Study questions on a nanobody against ketohydroxyglutarate aldolase

The target is ketohydroxyglutarate aldolase from Actinokineospora: MSEDPVERVLVVLADSGLARLPEVVAGLEAAGLRVDEVLDSVGVISGAVAVDAVSALAEVDGVEAIEPITTFQLPEPGSDVQ

The starting binder is a nanobody, its residues numbered sequentially along the chain: QVQLVETGGGLVQAGGSLRLSCAASGRTEDILLMAWFRQAPGTEREFVALIFALGTIRYADSVKGRFVISRDNDKNMAYLQMNSLKSEDTAIYYCGALVILGANPGEPILFELYWGQGTQVTVSS

Structure prediction before any mutation:
């Protein structure tokens, strides 16, 4: 994995974004998102992005909100890290 | 492992209100978000609303201003207050929970989506 600081995020899609999912995914990738999973049943895309590029994701057409996944909300990863 | 049970469905006249509840049990500390979906006969399951554990809320355009999602993290409950109901709101309403299973550092987070059995909401004219 990259050694640069990244933030894991959930991208929350607007209804218009769900209707144009391939275009929204492409826009998110162009803005720097590593797309990990598209959870279309909840209208959410999971991925990782450089910390300083998080705000660019919110500007992609079809995106309603960006929810950072922080250690406060996460259990320890499934390994012994931390 | 998370189990979800919806309650509060029923028959209501157009213009009326109804409050749905979703009780989560099991490994509830791993729930990232809870959500409501609905499905009418002959249609695809449609997103209604979601709420993150820290309070971020999202509504479908079709319900904005009429429905209010909330949660009680201490009780592992999510609620959907449905006001100004219309006949097109008739559907089975499903509670969903997106659960974090874990991840190694630098690897993608593993998720699982759990669903309840659904509760019927019928809006009569």
């Amino acid at each position: 994995m990259s050694e640069d600081p990244v933030e894991r995020v959930l991208v929350v899609l607007a209804d218009s974004g769900l209707a144009r999912l391939p275009e929204v995914v492409a826009g998110l990738e162009a803005a720097g998102l590593r797309v990990d999973e598209v959870l279309d049943s909840v209208g959410v895309i999971s991925g990782a992005v450089a910390v300083d590029a998080v705000s660019a994701l919110a500007e992609v057409d079809g995106v309603e909100a960006i929810e950072p996944i922080t250690t406060f909300q996460l259990p320890e990863p499934g390994s012994d890290v931390q | 492992q998370v189990q979800l049970v919806e309650t509060g469905g029923g028959l209501v006249q157009a213009g009326g209100s109804l409050r749905l509840s979703c009780a989560a049990s099991g490994r509830t500390e791993d729930i990232l978000l809870m959500a409501w979906f609905r499905q009418a006969p002959g249609t695809e399951r449609e997103f209604v609303a979601l709420i993150f554990a820290l309070g971020t809320i999202r509504y479908a355009d079709s319900v904005k201003g009429r429905f209010v999602i909330s949660r009680d993290n201490d009780k592992n409950m999510a609620y959907l207050q449905m006001n100004s109901l219309k006949s097109e709101d008739t559907a089975i309403y499903y509670c969903g929970a997106l659960v974090i299973l874990g991840a190694n550092p630098g690897e993608p987070i593993l998720f699982e989506l759990y669903w309840g059995q659904g509760t019927q909401v019928t809006v009569s004219s």

Every structure and every outcome below is computed, not measured, so read each effect on binding as a model's prediction.

Trial 1. The starting design is the first running best. In it, Leu32 in CDR1 rests against the target's Leu10, and Gly102 in CDR3 lightly touches the target's Pro77. What happens when p.Leu32Gln and p.Gly102Ser are made together?

Prediction: the pair ranks better and becomes the running best. Gln32 still lies on the target's Leu10, and it adds contact with the target's Thr70, including a side-chain hydrogen bond to that residue's backbone. Ser102 has no lasting contact. The whole pose shifts, so the gain can't be assigned to one mutation, though glutamine's polarity probably suits Thr70.

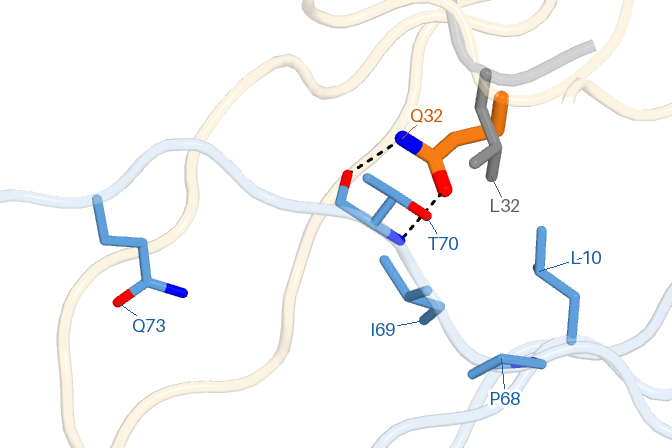
Close-up of p.Leu32Gln, with the old side chain in gray, the new one in orange and the target's Leu10, Pro68, Ile69, Thr70 and Gln73 in blue. Throughout, dashed lines are the polar contacts of just the one model drawn; only those that persist from model to model count as bonds in the text.

Trial 2. Leu113, late in CDR3, sits against the target's Val42. Does p.Leu113Ile, a swap between two greasy side chains of equal size, matter to the running best?

Prediction: it ranks worse, and the running best stands. Ile113 still meets Val42, and binder residues Arg58 and Leu98 even pick up contacts with the target's Glu64 and Leu10. The contacts don't explain the loss; the different branching of isoleucine may simply fit less well.

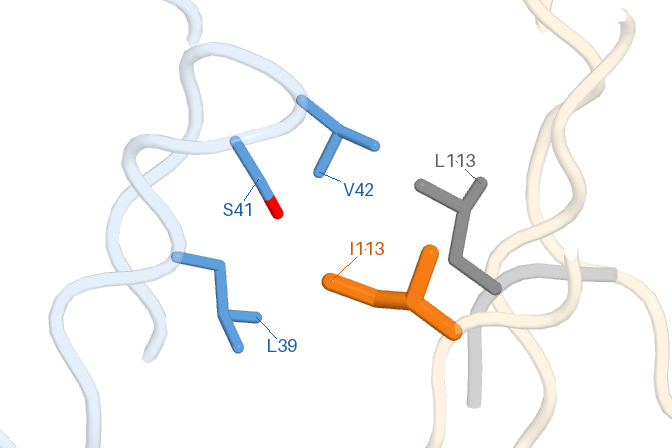
Close-up of p.Leu113Ile with the target's Leu39, Ser41 and Val42.

Trial 3. Asn104 in CDR3 makes only slight contact with the target's Arg8. What does p.Asn104Gln, one carbon longer but with the same amide group, do?

Prediction: no real change, so the running best is kept. Gln104 touches Arg8 as lightly as asparagine does. Similar chemistry at a lightly used position is a likely reason.

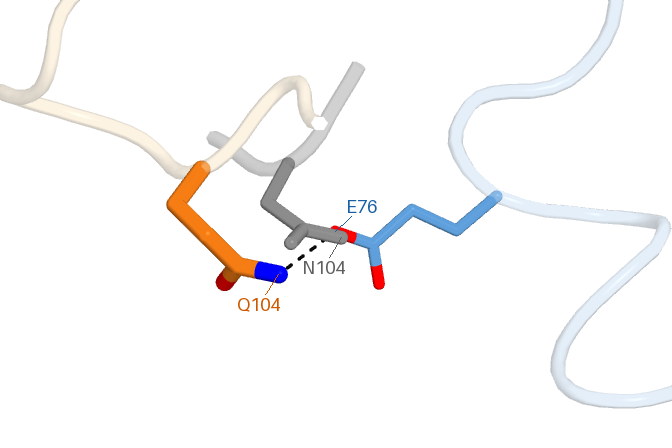
Close-up of p.Asn104Gln with the target's Glu76.

Trial 4. Leu98 in CDR3 lies on the target's Leu39, while Gly106 only grazes the target's Arg8. How does the running best take p.Leu98Lys together with p.Gly106Leu?

Prediction: the pair is expected to hurt badly, and it is dropped. The model no longer places the binder on the target with any confidence, so there are no new contacts to interpret. A charged lysine is probably a poor replacement for a greasy residue facing Leu39, but the change at Gly106 could also be to blame.

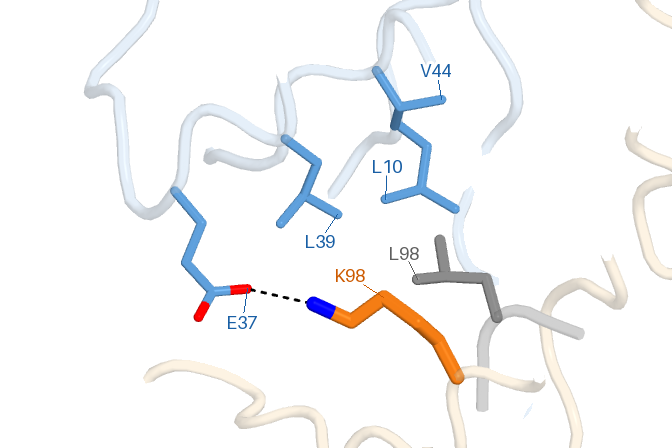
Close-up of p.Leu98Lys with the target's Leu10, Glu37, Leu39 and Val44.

Trial 5. Leu54 in CDR2 leans on the target's Pro68. Is p.Leu54Ser, which trades a greasy side chain for a small polar one, a help or a hindrance?

Prediction: it ranks better, and the design with Ser54 is the new running best. The serine makes a hydrogen bond to the target's Glu67. Since this is the only mutation, the predicted gain belongs to it, and the likely reason is that a small polar group suits a spot beside an acidic residue.

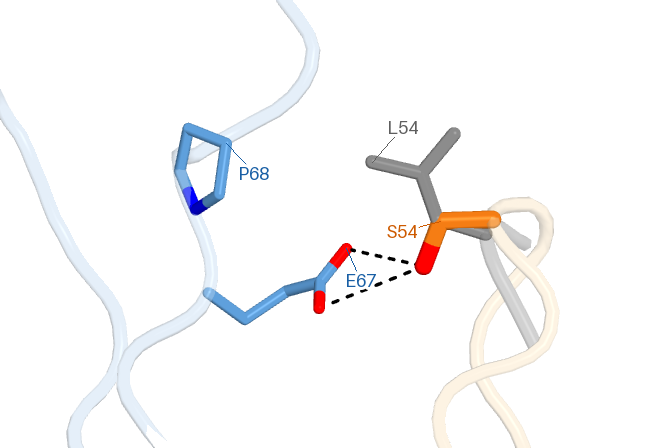
Close-up of p.Leu54Ser with the target's Glu67 and Pro68.

Trial 6. Ile109 in CDR3 contacts the target's Arg8 and Ile69, and Leu113 contacts the target's Val42. What follows from p.Ile109Leu with p.Leu113Arg?

Prediction: a large predicted loss, so the running best stays. Leu109 keeps both of its neighbors. Arg113 leaves Val42, lies on the target's Leu39 and bonds to the target's Ser41. Elsewhere, Arg58 of the binder loses its hydrogen bond to the backbone of Val42, and the backbone of Phe111 loses its bond to the target's Glu37. The charge and size of Arg113 are the likelier problem, though the pair was not separated.

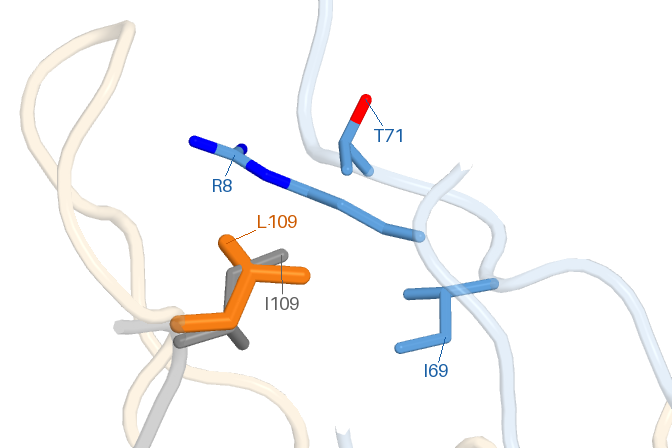
Close-up of p.Ile109Leu with the target's Arg8, Ile69 and Thr71.

Trial 7. Asp30 in CDR1 has no lasting contact with the target, and Ile109 again touches the target's Arg8 and Ile69. Does the running best gain or lose from p.Asp30Asn plus p.Ile109Ala?

Prediction: it comes out about level and is not carried forward. Asn30 forms a side-chain hydrogen bond to the backbone of the target's Phe72. Ala109 keeps only slight contact with Arg8 and Asp36 of the target. The backbone of the binder's Asn104 now bonds to Arg8, while that of Phe111 lets go of Glu37. Gains and losses may cancel here.

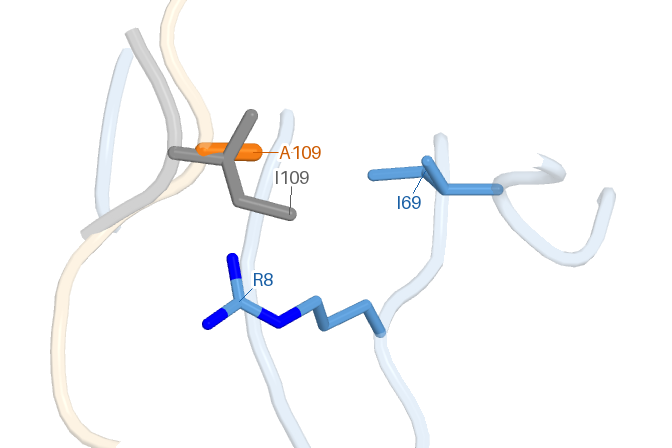
Close-up of p.Ile109Ala with the target's Arg8 and Ile69.

Trial 8. Tyr59 in CDR2 has no lasting contact with the target; Ile109 is as before. What if p.Ile109Ala comes with p.Tyr59Ile instead?

Prediction: this pair ranks better and becomes the running best. Ile59 still has no steady contact with the target, and Ala109 only brushes the target's Arg8, Asp36 and Glu37. As in the previous trial, the backbone of Asn104 gains a bond to Arg8 and that of Phe111 loses one to Glu37. The contacts don't show where the gain comes from, and it can't be credited to either mutation alone.

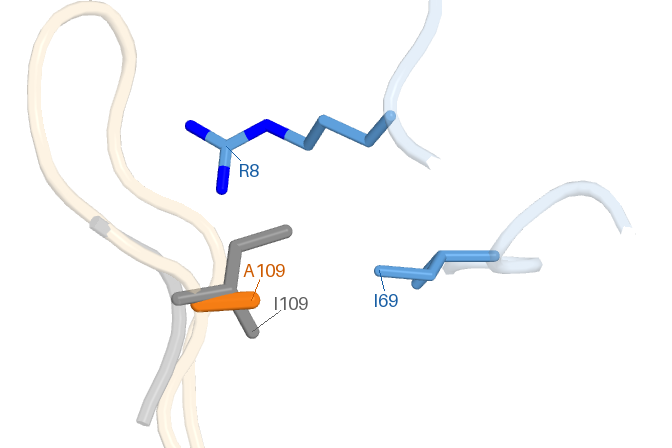
Close-up of p.Ile109Ala, here made alongside p.Tyr59Ile, with the target's Arg8 and Ile69.

Trial 9. Thr56 in CDR2 touches and hydrogen-bonds to the target's Glu67. Phe111 in CDR3 lies across the target's Leu10, Leu39, Ser46 and Ile69. What is expected of p.Thr56Leu with p.Phe111Glu?

Prediction: far worse, and the running best holds. Leu56 still touches Glu67 but can't hydrogen-bond to it through its side chain. Glu111 bonds to Ser46, yet it gives up the greasy contacts and brings a negative charge near the target's Asp36 and Glu37. That repulsion probably contributes, although both mutations may do harm.

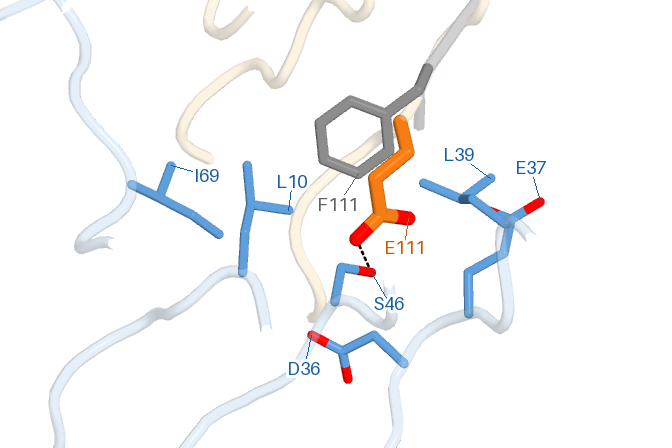
Close-up of p.Phe111Glu with the target's Leu10, Asp36, Glu37, Leu39, Ser46 and Ile69.

Trial 10. Ala103 in CDR3 lightly meets the target's Arg8 and Thr71. Does the larger side chain of p.Ala103Val improve on the running best?

Prediction: it ranks about the same, so nothing is carried forward. Val103 presses more fully on both Arg8 and Thr71, but the extra contact brings no predicted gain.

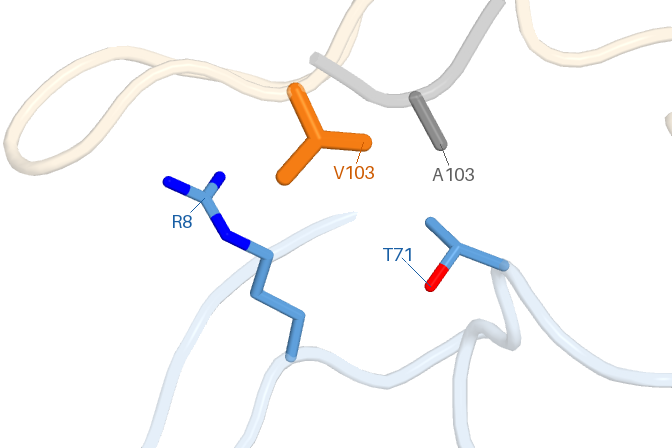
Close-up of p.Ala103Val with the target's Arg8 and Thr71.

Trial 11. Phe52 in CDR2 covers the target's Leu10, Val12 and Glu67, and Thr56 bonds to that same Glu67. How does the design fare with p.Phe52Asp and p.Thr56Ala?

Prediction: a large predicted loss; the running best is unchanged. Asp52 keeps contact only with Glu67, where two negative charges now sit close together, and Ala56 has no lasting contact. Losing a broad aromatic surface and gaining repulsion are both plausible causes, but the share due to Thr56 is unknown.

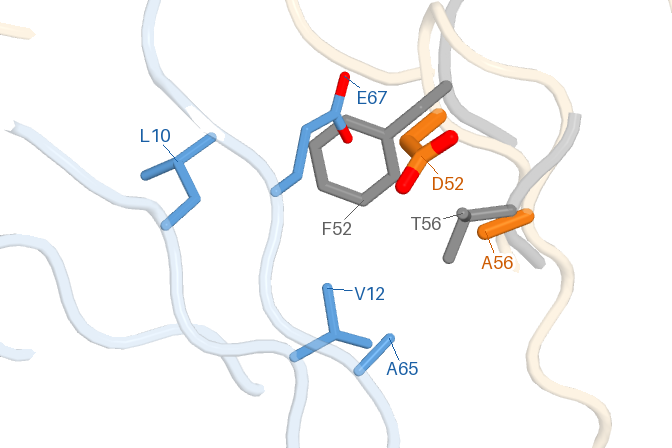
Close-up of p.Phe52Asp and p.Thr56Ala with the target's Leu10, Val12, Ala65 and Glu67.

Trial 12. Pro105 in CDR3 touches the target's Arg8 only slightly. Does trimming it with p.Pro105Ala change the ranking?

Prediction: hardly at all, and the running best stays. Ala105 makes the same slight contact with Arg8, which suggests that this side chain adds little.

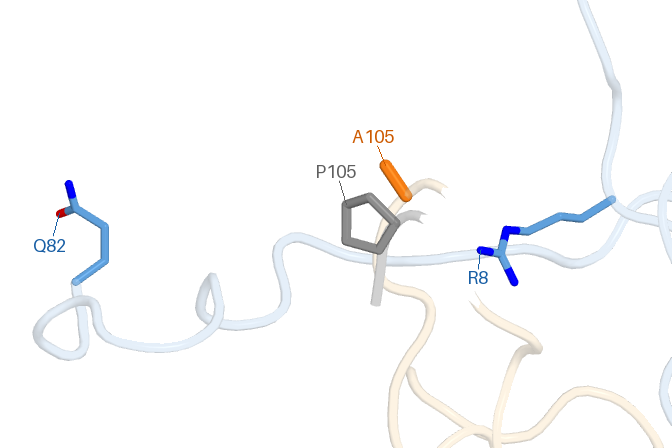
Close-up of p.Pro105Ala with the target's Arg8 and Gln82.

Trial 13. Gln32 rests on the target's Leu10 and hydrogen-bonds to Thr70, including its backbone. Ala109 lightly touches Arg8, Asp36 and Glu37 of the target. What do p.Gln32Glu and p.Ala109His do together?

Prediction: they rank worse and are set aside. Glu32 still lies on Leu10 but exchanges its bonds with Thr70 for one to the target's Thr71. His109 touches the same residues as alanine did. Losing the neutral amide of glutamine may matter, but the histidine can't be ruled out as a cause.

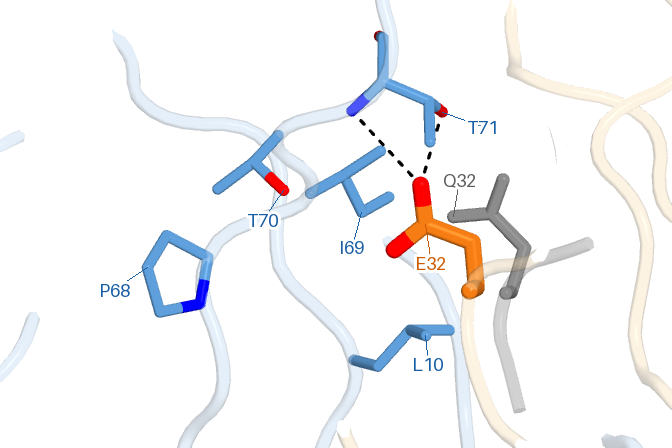
Close-up of p.Gln32Glu with the target's Leu10, Pro68, Ile69, Thr70 and Thr71.

Trial 14. Thr56 bonds to the target's Glu67, and Pro105 sits lightly by the target's Arg8. Can the running best absorb p.Thr56Ala with p.Pro105Arg?

Prediction: no, this is expected to hurt badly, and the running best remains. Ala56 still touches Glu67 but has no side-chain hydrogen bond to offer. Arg105 puts a positive charge beside another one, Arg8. Either change could be responsible.

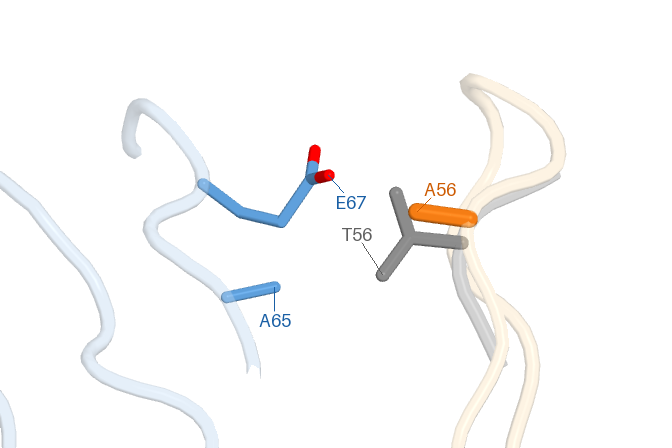
Close-up of p.Thr56Ala with the target's Ala65 and Glu67.

Trial 15. Ile100 in CDR3 lightly touches the target's Ile69, Thr70 and Thr71. Does a large aromatic ring, p.Ile100Trp, make better use of this spot?

Prediction: it ranks worse, so the isoleucine is kept. Trp100 contacts Ile69 and Thr71 more firmly, so the contacts don't explain the loss. Its bulk may cost more than the added touch returns.

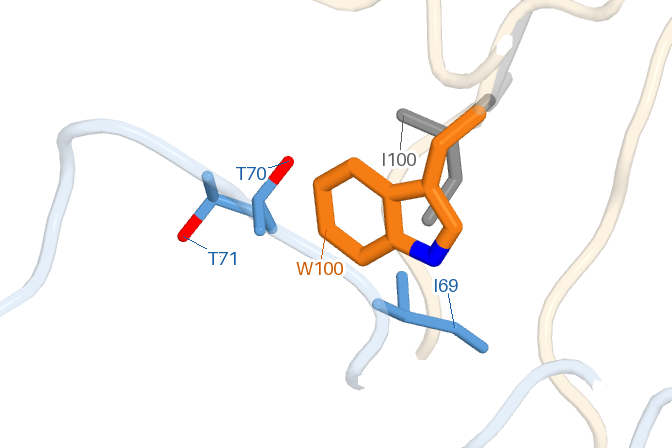
Close-up of p.Ile100Trp with the target's Ile69, Thr70 and Thr71.

Trial 16. Leu33 in CDR1 has slight contact with the target's Val42 and Val44. What does p.Leu33Tyr, larger and partly polar, bring?

Prediction: a predicted loss, and the running best stands. Tyr33 adds only a light touch on the target's Leu39. Around it, Lys64 of the binder gains a salt bridge to the target's Asp15, but Gln32 loses a hydrogen bond to Thr70 and Thr56 loses packing against Glu67. The bulkier ring may be disturbing better-placed neighbors.

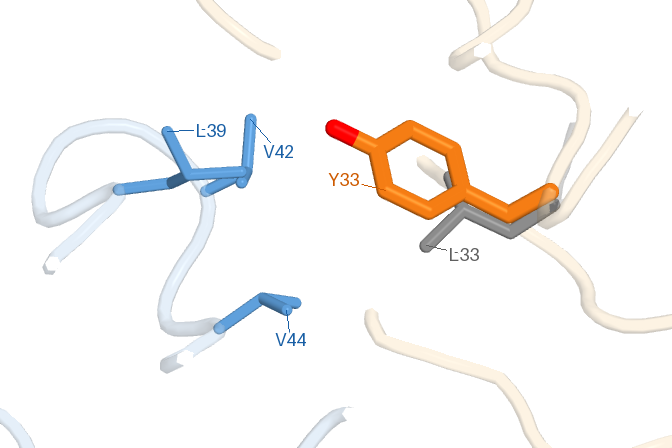
Close-up of p.Leu33Tyr with the target's Leu39, Val42 and Val44.

Trial 17. Ser54 and Thr56, both in CDR2, each hydrogen-bond to the target's Glu67. What becomes of the running best with p.Ser54Phe and p.Thr56Trp?

Prediction: it ranks far worse, and both small residues are retained. Phe54 finds no lasting contact. Trp56 lies on the target's Val12, Glu64 and Ala65, but both bonds to Glu67 are gone, and the binder's Phe52 and Arg58 lose contacts as well. Two bulky rings probably don't suit this polar spot, though their effects can't be told apart.

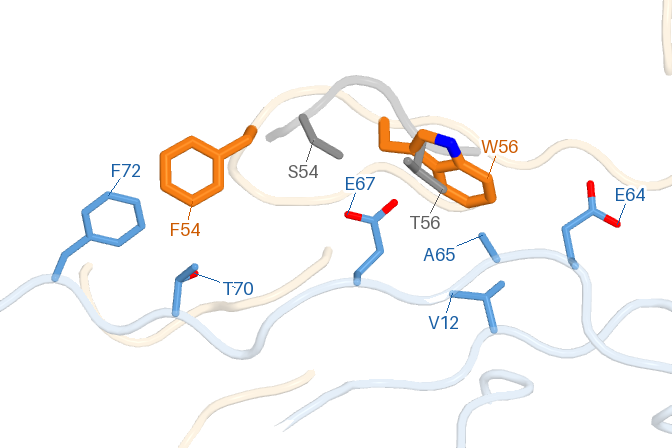
Close-up of p.Thr56Trp and p.Ser54Phe with the target's Val12, Glu64, Ala65, Glu67, Thr70 and Phe72.

Trial 18. Ile57 in CDR2 grazes the target's Glu64, while Phe111 spans the target's Leu10, Leu39, Ser46 and Ile69. Is the design better or worse with p.Ile57Thr and p.Phe111Tyr?

Prediction: worse, so the running best is kept. Thr57 touches Glu64 as lightly as before. Tyr111 holds on to Leu10 and Ser46 but loses Leu39 and Ile69. The added hydroxyl may sit poorly among greasy residues, though Thr57 could also play a part.

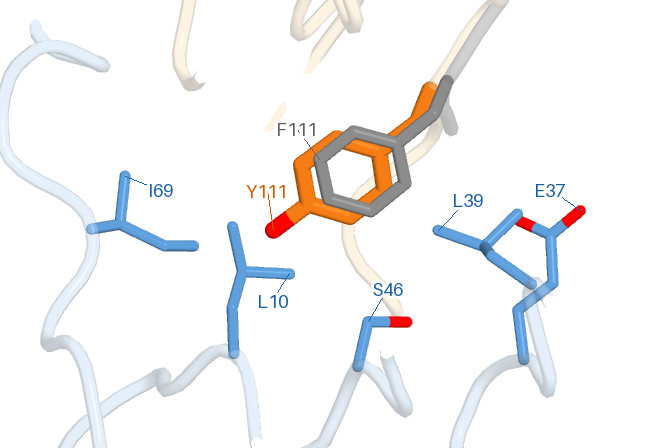
Close-up of p.Phe111Tyr with the target's Leu10, Glu37, Leu39, Ser46 and Ile69.

Trial 19. Leu50 in CDR2 lies against the target's Val42. Can the polar side chain of p.Leu50Asn take its place?

Prediction: it is expected to hurt badly, and the running best is unchanged. Asn50 makes a hydrogen bond to the backbone of Val42, but the binder's Asp61 loses its contacts with the target's Asp15, including a backbone hydrogen bond. With only one mutation made, the loss is due to it; a polar group is probably a poor trade for greasy contact with Val42.

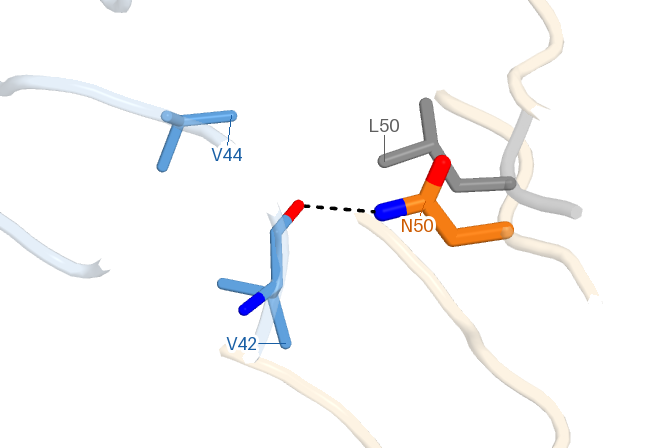
Close-up of p.Leu50Asn with the target's Val42 and Val44.

The overall best is therefore the design from trial 8, which carries Gln32, Ser54, Ile59, Ser102 and Ala109 and is predicted to rank far better than the start: QVQLVETGGGLVQAGGSLRLSCAASGRTEDIQLMAWFRQAPGTEREFVALIFASGTIRIADSVKGRFVISRDNDKNMAYLQMNSLKSEDTAIYYCGALVILSANPGEPALFELYWGQGTQVTVSS

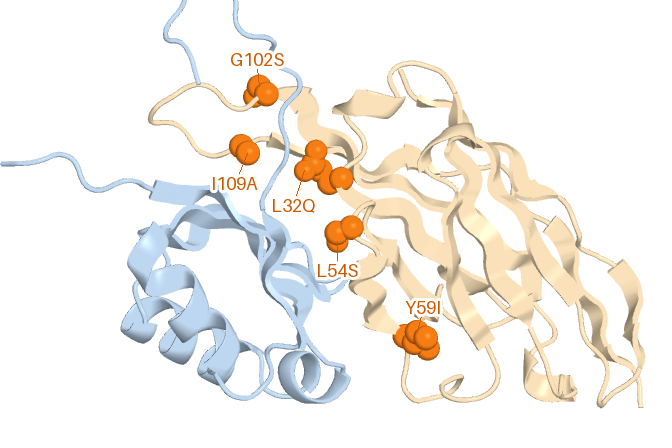
The whole final complex, with the target in pale blue, the binder in pale orange, and the side chains that differ from the start as orange spheres.

What does this target want from a binder? The predictions favor greasy side chains over its greasy patch. Leu50 and Leu113 of the binder meet the target's Val42, and single mutations at each rank worse, even leucine to isoleucine at 113. Phe111 covers Leu10, Leu39, Ser46 and Ile69, and Phe52 covers Leu10 and Val12; both look best left as phenylalanine, although their replacements were tried only in pairs. Leu98, facing Leu39, carries the same advice with the same doubt.

Beside the target's Glu67, the predictions favor small polar residues. Ser54 helps on its own, and every pair that replaces Thr56 ranks far worse. Near Thr70, a neutral glutamine at position 32 looks suitable, though it too was tested only in company. Arg58, never changed here, bridges to the target's Asp15 in the final model and seems worth keeping.

The predictions advise against putting acidic side chains near the target's Asp36, Glu37 and Glu67, and against assuming that a bigger side chain is a better one: tryptophan at 100 and tyrosine at 33 both rank worse. Positions 103, 104 and 105 tolerate modest swaps without gain, so they offer freedom more than affinity in these models.